# Mutating a minibinder against fatty acid-binding-like protein 3

The binder covers a surface of fatty acid-binding-like protein 3, from Trichinellida, where helices rich in methionine and other hydrophobic residues meet loops and strands bearing aromatic and charged side chains. All structures and outcomes here are computed, so each verdict rests on a prediction and not on an assay.

Target sequence: MERFLGKYHGVGTENMDEYFKARGMVWPLRKMILSMMDPKNAKREFSEMGDGNFIYKDIGSTRTPVNWSFRLGETFTSTSYDGKQHKILFEFDPSGLKLLEKHEIVDEPESQQIYEHYLDNGQLIWVLKIKDTSAKWFYVREQ

Starting binder, 64 residues in four helices: MFAEDLMSVARDDSDVEIARRVLEFLAELKDMPPEALIFISADSDENRYLARNEDRIRRLAARR

Folding the sequences together gives this model.
Amino acid sequence: MERFLGKYHGVGTENMDEYFKARGMVWPLRKMILSMMDPKNAKREFSEMGDGNFIYKDIGSTRTPVNWSFRLGETFTSTSYDGKQHKILFEFDPSGLKLLEKHEIVDEPESQQIYEHYLDNGQLIWVLKIKDTSAKWFYVREQ
Amino acid sequence: MFAEDLMSVARDDSDVEIARRVLEFLAELKDMPPEALIFISADSDENRYLARNEDRIRRLAARR
Repeated sequence: MERFLGKYHGVGTENMDEYFKARGMVWPLRKMILSMMDPKNAKREFSEMGDGNFIYKDIGSTRTPVNWSFRLGETFTSTSYDGKQHKILFEFDPSGLKLLEKHEIVDEPESQQIYEHYLDNGQLIWVLKIKDTSAKWFYVREQ
Repeated sequence: MFAEDLMSVARDDSDVEIARRVLEFLAELKDMPPEALIFISADSDENRYLARNEDRIRRLAARR
């Protein structure tokens, strides 16, 4: 977990139109969202509280801010980015290199989604998957 | 901006109403962080409205 701690801001994305399309968003909505996305406004933070407790924040949100307290391997329930209640779990993959972020919307058992975090060339990579489609957000660590 | 272009090519009241609704939705999105935009529900009233009107919106956008 130590290597993921810090503050980050976005610098780019990959394949977001295909990701939105795979989610069922129609062309006009995708055009609007993509025209408004500036990765540099995306900010996130991993920090520690102590004794194996961590905090994840999406910084700068005024509509659905994310501020989760969590322990690795322990499911918790909180309000997520979509404003719905999610069961959320952070854990490492078997290699120990990927931090998995697992979501299930409360009372929607088929809503399961897994996001991945890994480090590459000094960047934090956030991977979004749905069906056979994956998209990426690229973040750099702030000083 | 996509929505402003739709208004400039609108020819009747139906075109104007669609362009107006798109502008209103864009105003709502401006307050969201980029990461929150990726979690907008496909089952939203906005996505359903845009889906019902997609063919007309495409035709309007093609007038440019």

Each step mutates the template, meaning the best binder so far, and is compared with it. Mutated residues always belong to the binder.

## Step 1: Position 42

Proline in place of Ala42 comes out ahead in the prediction. In the loop after helix 3, alanine touches only the target's Gly24, while proline also reaches its Arg23. The ring adds contact surface and may steady the backbone near Ile40, which hydrogen-bonds to that arginine. Pro42 enters the template.

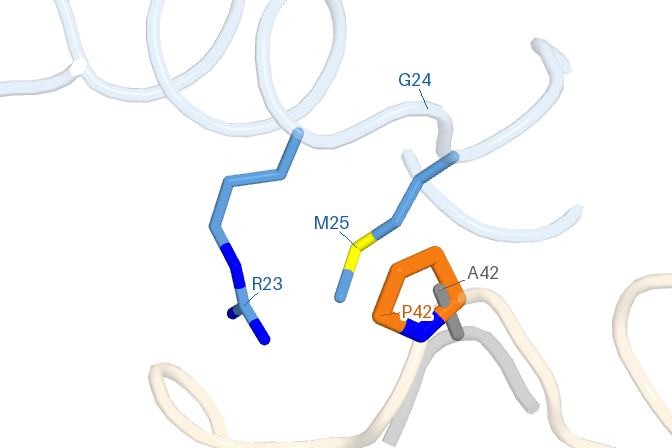
Proline in place of Ala42 near the target's Arg23, Gly24 and Met25, with the old side chain gray, the new one orange and target residues blue. These views use one predicted model apiece and draw its polar contacts as dashes; a bond that most other predictions lack is treated as absent in the text.

## Step 2: Position 38

Alanine in place of Ile38 leaves predicted binding about the same. From helix 3, isoleucine reaches a hydrophobic pocket lined by the target's Met16, Trp126, Leu128 and Trp137. Alanine gives up those contacts but keeps the backbone hydrogen bond to the target's Arg23, suggesting that the larger side chain brings little net benefit. The template keeps isoleucine.

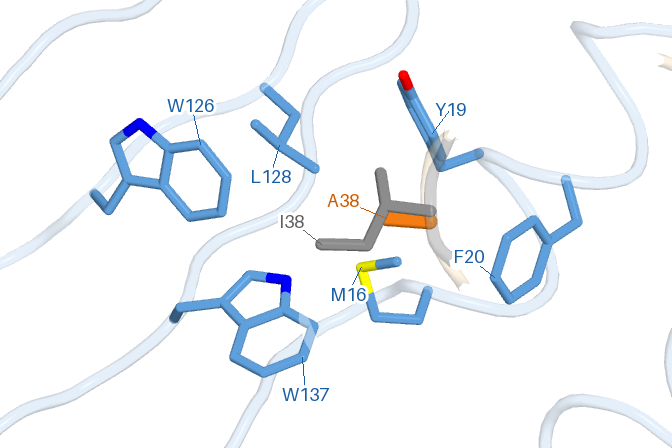
Alanine in place of Ile38, with the target's Met16, Trp126, Leu128 and Trp137.

## Step 3: Positions 32, 38, 40 and 50

Aspartate in place of Met32, valine in place of Ile38, aspartate in place of Ile40 and tryptophan in place of Leu50 are together heavily disfavored by the calculation. No reliable binding arrangement emerges. In the template, Ile40 lies against the target's Met25 and Ile33, and Leu50 against its Pro28, Leu29 and Met32. A charge at the first site or extra bulk at the second could be costly, but no mutation is isolated. All four are dropped.

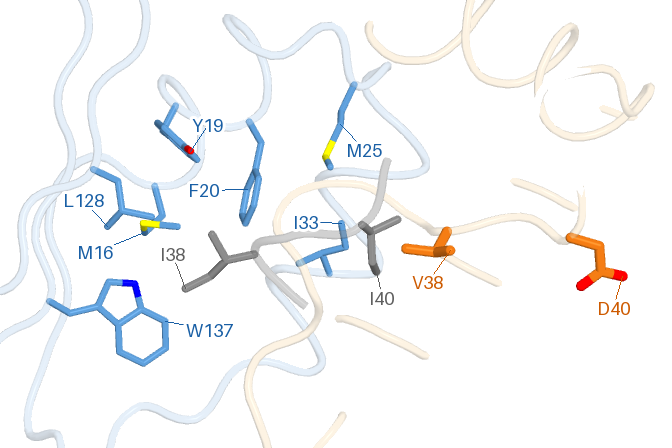
Valine in place of Ile38 and aspartate in place of Ile40, overlaid on the template's pose near the target's Met16, Phe20, Met25 and Ile33.

## Step 4: Position 25

With histidine in place of Phe25, predicted binding is weaker. Both rings touch the target's Met32 from helix 2, but the more polar histidine is probably a poorer partner for methionine. Contacts also shift along helix 3, where Ile38 loses the target's Met16 and Trp137. Phe25 stays.

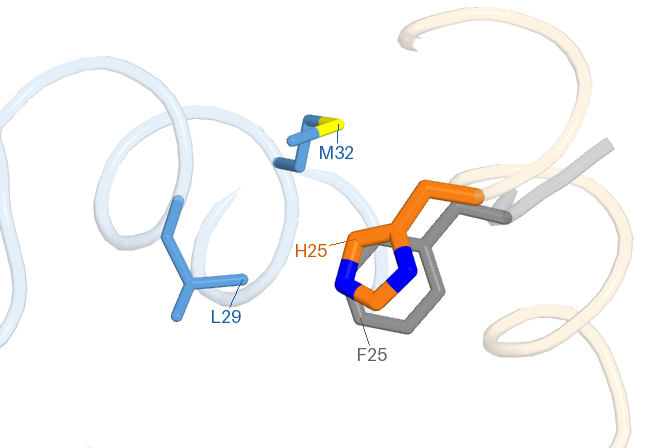
Histidine in place of Phe25, beside the target's Leu29 and Met32.

## Step 5: Position 38

Tryptophan in place of Ile38 falls far behind in the prediction. The binder no longer settles into a dependable pose, so there are no new contacts to interpret. Since alanine is tolerated here, the likely problem is a rigid double ring too large for the pocket. The template is unchanged.

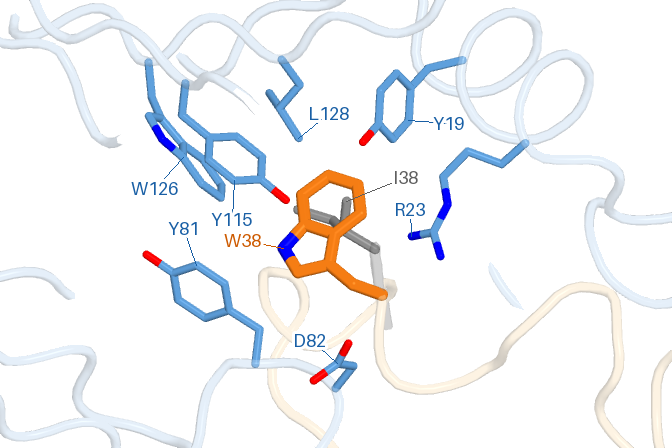
Tryptophan in place of Ile38, with the target's Tyr19, Arg23, Tyr81 and Trp126.

## Step 6: Position 29

The calculation disfavors alanine in place of Leu29. This helix 2 leucine rests on the target's Met32, whereas alanine touches its Met36, a contact that the binder's Lys30 now loses. A methyl group probably covers this methionine-rich surface less well. Leucine is retained.

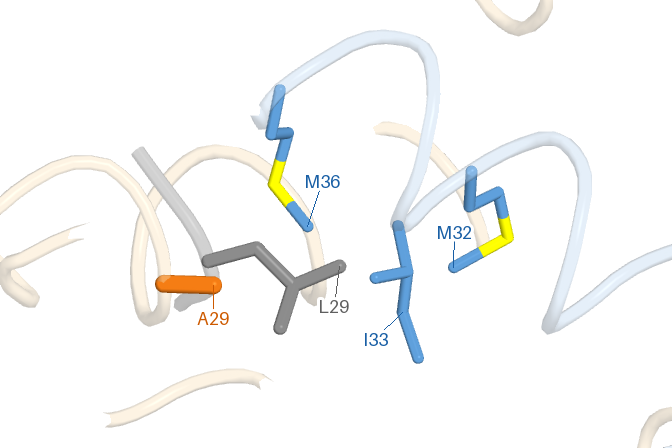
Alanine in place of Leu29, near the target's Met32, Ile33 and Met36.

## Step 7: Position 37

Methionine in place of Leu37 makes no real difference to the prediction. It keeps this helix 3 position against the target's Met36 and Met37 and adds the target's Ile33, while the binder's Ile38 and Phe39 lose some pocket contacts. Either hydrophobic side chain seems adequate, and leucine stays.

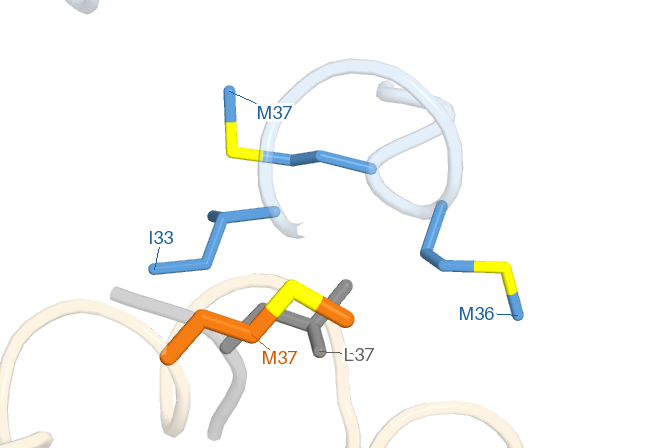
Methionine in place of Leu37, with the target's Ile33, Met36 and Met37.

## Step 8: Positions 35, 38, 42 and 58

A variant with asparagine in place of Glu35, tyrosine in place of Ile38, threonine in place of Pro42 and isoleucine in place of Arg58 comes out behind in the prediction. The binder shifts on the target. Glu35's salt bridge to the target's Arg44 and hydrogen bond to its Tyr139 disappear, and Tyr38 meets the target's Phe20 and Thr62 instead of the former pocket partners. The binder's Phe2, Val22 and Phe25 all leave the target's Met32. Lost charge pairing and added bulk are both plausible causes, and the set is discarded.

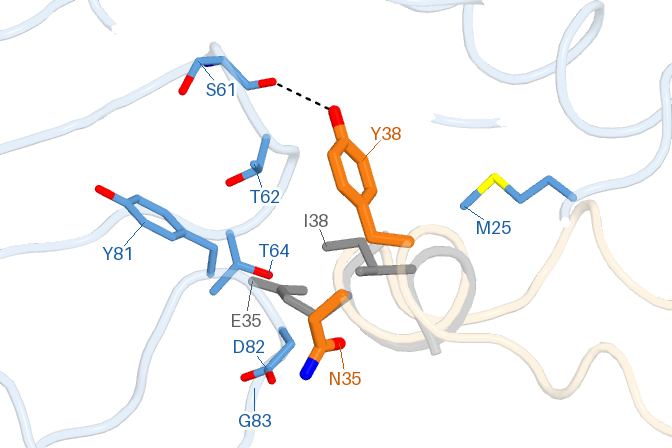
Tyrosine in place of Ile38 and asparagine in place of Glu35, with the old binder overlaid on the new pose near the target's Thr62, Thr64 and Tyr81.

## Step 9: Position 33

Predicted binding is stronger with serine in place of Pro33. Just before helix 3, proline rests on the target's Ser61, while serine only grazes its Asp58. The contacts do not explain the gain, though serine often caps the start of a helix and may do so here. Ser33 is carried forward.

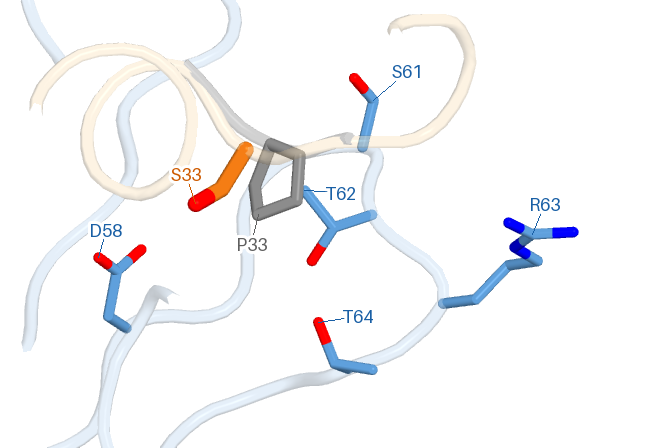
Serine in place of Pro33, near the target's Asp58, Ser61 and Arg63.

## Step 10: Positions 26, 28, 60 and 61

Arginine in place of Leu26, arginine in place of Glu28, methionine in place of Leu60 and methionine in place of Ala61 are jointly favored by the calculation. In helix 2, Arg26 keeps leucine's contacts with the target's Met32 and Met36, presumably through its long hydrocarbon stem. Arg28 gains a backbone hydrogen bond with the target's Arg63, where glutamate had no lasting contact. In helix 4, Met61 settles against the target's Trp27, which alanine only brushed, while position 60 stays clear of the interface. Credit cannot be divided, and all four join the template.

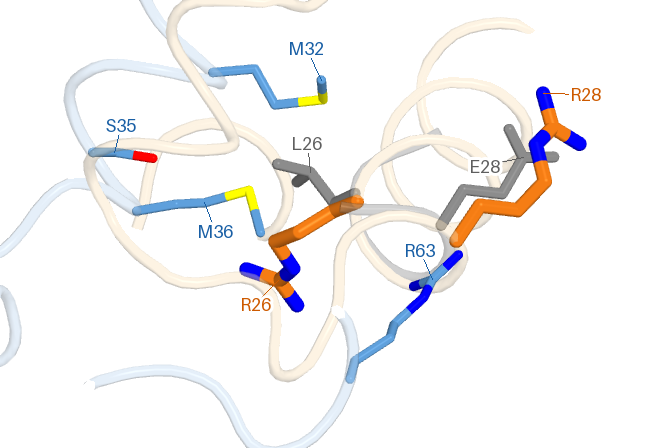
Arginine in place of Leu26 and of Glu28, with the target's Met32, Met36 and Arg63.

## Step 11: Positions 26, 37, 47 and 58

Leucine in place of Arg26, valine in place of Leu37, methionine in place of Asn47 and phenylalanine in place of Arg58 make predicted binding much weaker. Positions 26 and 58 keep their partners, and Val37 trades the target's Met36 for its Phe20 and Ile33. Met47 cannot form asparagine's hydrogen bonds to the target backbone at Gly24 and Val26, and the binder's Phe2 loses the target's Pro28, Lys31 and Met32. These losses may matter, though no single cause is established. None of the mutations is kept.

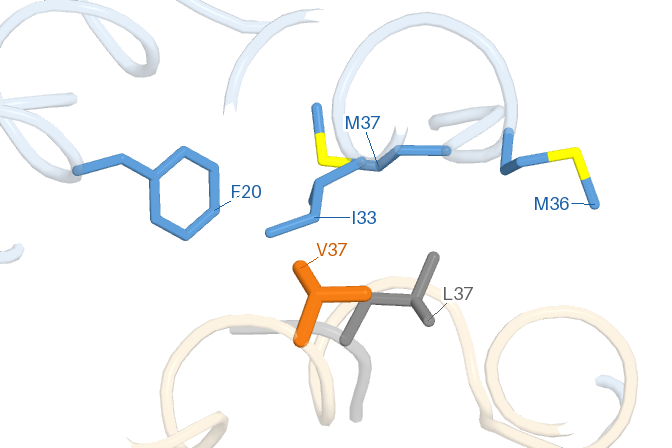
Valine in place of Leu37, among the target's Phe20, Ile33, Met36 and Met37.

## Step 12: Position 38

Alanine in place of Ile38, tried on the current template, comes out ahead in the prediction. Again the pocket contacts go and the backbone bond to the target's Arg23 remains. This time the binder's Phe39 adds its own backbone bond to Arg23, and its Asp31 and Met32 gain the target's Arg63 and Thr64, respectively. A small side chain may let this stretch seat better. The contrast with step 2 suggests that the benefit depends on the mutations adopted since. Ala38 enters the template.

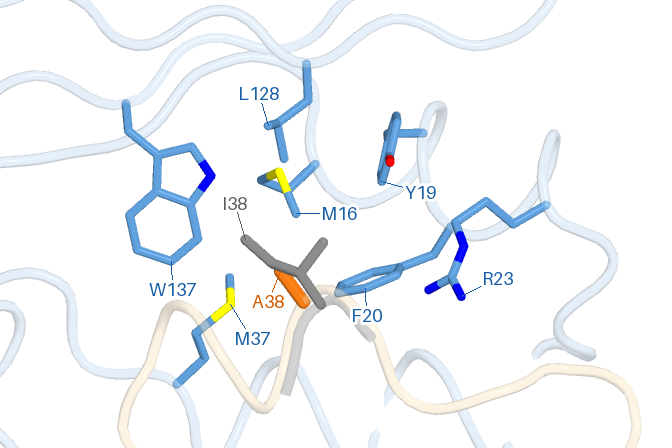
Alanine in place of Ile38, with the target's Met16, Arg23, Leu128 and Trp137.

## Step 13: Position 39

Alanine in place of Phe39 is disfavored by the calculation. From helix 3, phenylalanine contacts the target's Tyr81, Asp82, Tyr115, Trp126 and Leu128. Alanine holds only Tyr81 and Asp82 and loses the backbone bond to the target's Arg23. It probably leaves this largely aromatic pocket underfilled, and Phe39 stays.

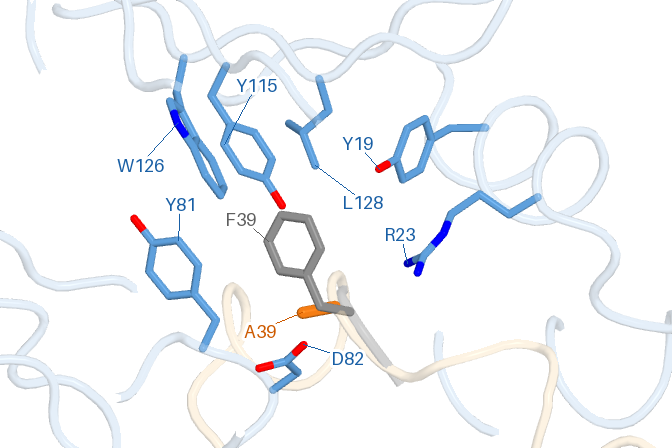
Alanine in place of Phe39, with the target's Tyr81, Asp82, Tyr115, Trp126 and Leu128.

## Step 14: Position 39

With leucine in place of Phe39, the prediction is essentially level. Leucine lacks the contact with the target's Asp82 and the bond to its Arg23, yet still reaches its Tyr81, Tyr115, Trp126 and Leu128. Set beside alanine, this suggests that hydrophobic bulk matters more than an aromatic ring. The template keeps phenylalanine.

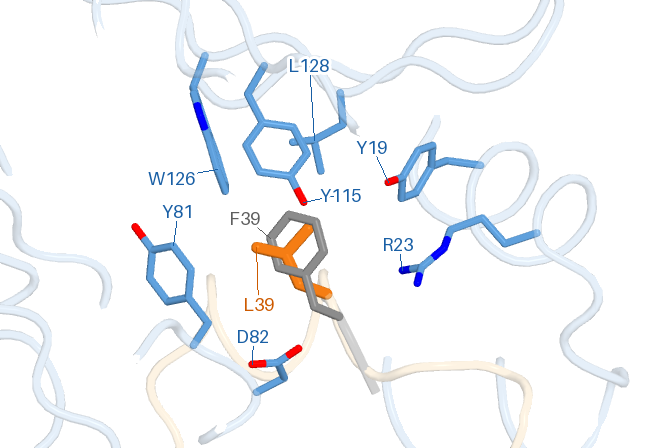
Leucine in place of Phe39, with the target's Tyr81, Tyr115, Trp126 and Leu128.

## Step 15: Positions 16, 19, 21 and 30

Alanine in place of Val16, valine in place of Ala19, lysine in place of Arg21 and alanine in place of Lys30 together weaken predicted binding. The first three, in helix 2, make no persistent target contact before or after. In the following loop, position 30 loses its backbone hydrogen bond with the target's Arg63, and the binder's Phe2 loses its hold on the target. Altered packing within the binder could contribute as well as the loop mutation. The set is dropped.

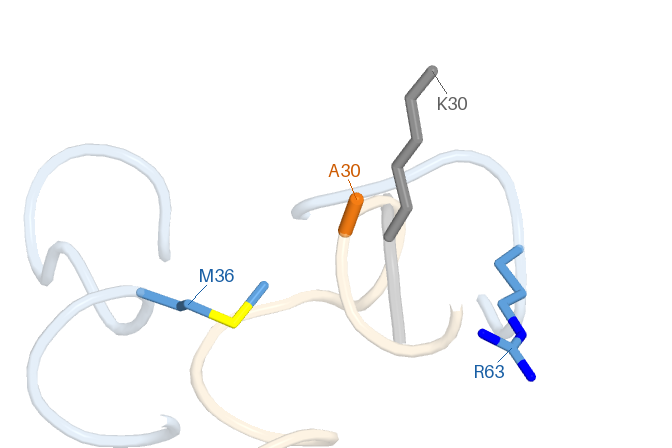
Alanine in place of Lys30, near the target's Met36 and Arg63.

## Step 16: Positions 34, 38, 47 and 57

The prediction puts a variant with threonine in place of Pro34, methionine in place of Ala38, serine in place of Asn47 and leucine in place of Ile57 behind the template. Met38 fills the pocket, touching the target's Met16, Tyr19, Phe20, Leu128 and Trp137. However, Thr34 loses the target's Asn41 and Ala42, Ser47 lacks asparagine's hydrogen bonds, and Leu57 loses the target's Trp27. Filling the pocket does not rescue the combination, although methionine's own effect is unknown. The template stands.

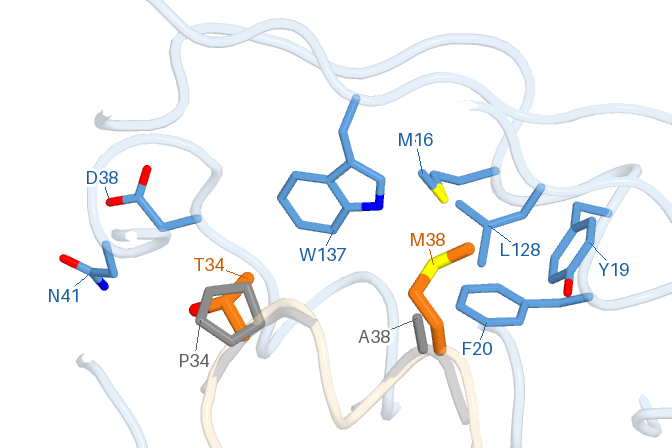
Methionine in place of Ala38 and threonine in place of Pro34, with the target's Met16, Phe20, Asn41 and Trp137.

## Step 17: Position 47

Isoleucine in place of Asn47 gives weaker predicted binding. This helix 4 position still touches the target's Leu29, but the hydrogen bonds to the target backbone at Gly24 and Val26 are gone. A hydrocarbon cannot satisfy those polar groups, which may also help explain the results with methionine and serine, neither of which forms the bonds. Asn47 stays.

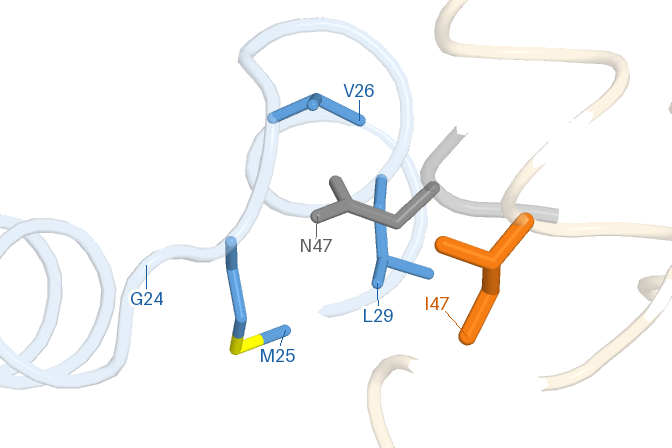
Isoleucine in place of Asn47, beside the target's Gly24, Val26 and Leu29.

## Step 18: Position 2

Leucine in place of Phe2 is neither favored nor disfavored by the calculation. From helix 1, it keeps the target's Pro28 and Lys31 and loses its Met32, while the binder's Met1 gains the target's Ser35. This edge of the interface seems to accept either hydrophobic residue. Phenylalanine is retained.

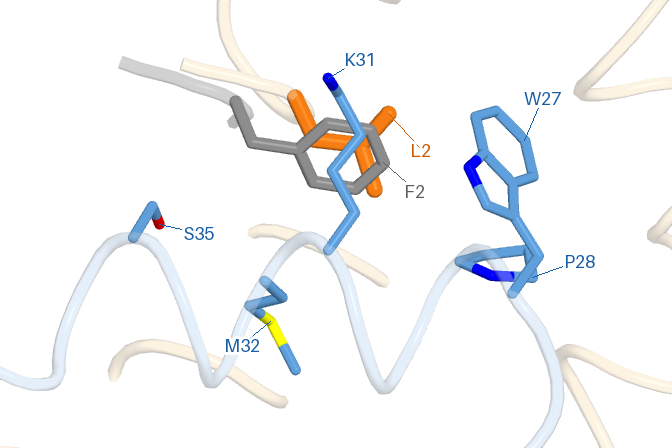
Leucine in place of Phe2, with the target's Pro28, Lys31, Met32 and Ser35.

## The resulting binder

The best design is the template from step 12, which carries Arg26, Arg28, Ser33, Ala38, Pro42, Met60 and Met61. It comes out far ahead of the start in the prediction, with a confidently modelled interface.

Final sequence: MFAEDLMSVARDDSDVEIARRVLEFRARLKDMSPEALAFISPDSDENRYLARNEDRIRRMMARR

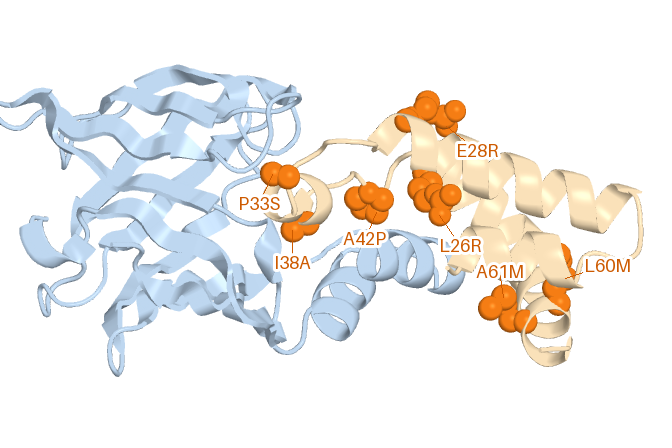
The whole final complex, with the target pale blue, the binder pale orange and side chains that differ from the start shown as orange spheres.

## What this target wants from a binder

The predictions favor a sizeable hydrophobic residue, phenylalanine or leucine, at binder position 39, facing the target's Tyr81, Tyr115, Trp126 and Leu128. Beside it they favor alanine at 38, at least in the later template, with the backbone at 38 to 40 bonded to the target's Arg23. Serine at 33 and proline at 42 are preferred in the flanking loops.

Along the target's Met32, Met36 and Met37, the calculation prefers nonpolar cover from the binder's Phe25 and Leu29, and accepts leucine or methionine at 37. Binder position 2 takes phenylalanine or leucine. Asparagine is favored at 47, where it bonds to the target backbone. The binder's Glu35 pairs with the target's Arg44, and its Leu50 covers the target's Pro28 and Leu29, but neither is tested alone. Arg26, Arg28, Met60 and Met61 of the binder are supported only as a group.

The predictions argue against tryptophan at binder position 38, alanine at 29 or 39, histidine at 25, and a hydrophobic replacement for Asn47.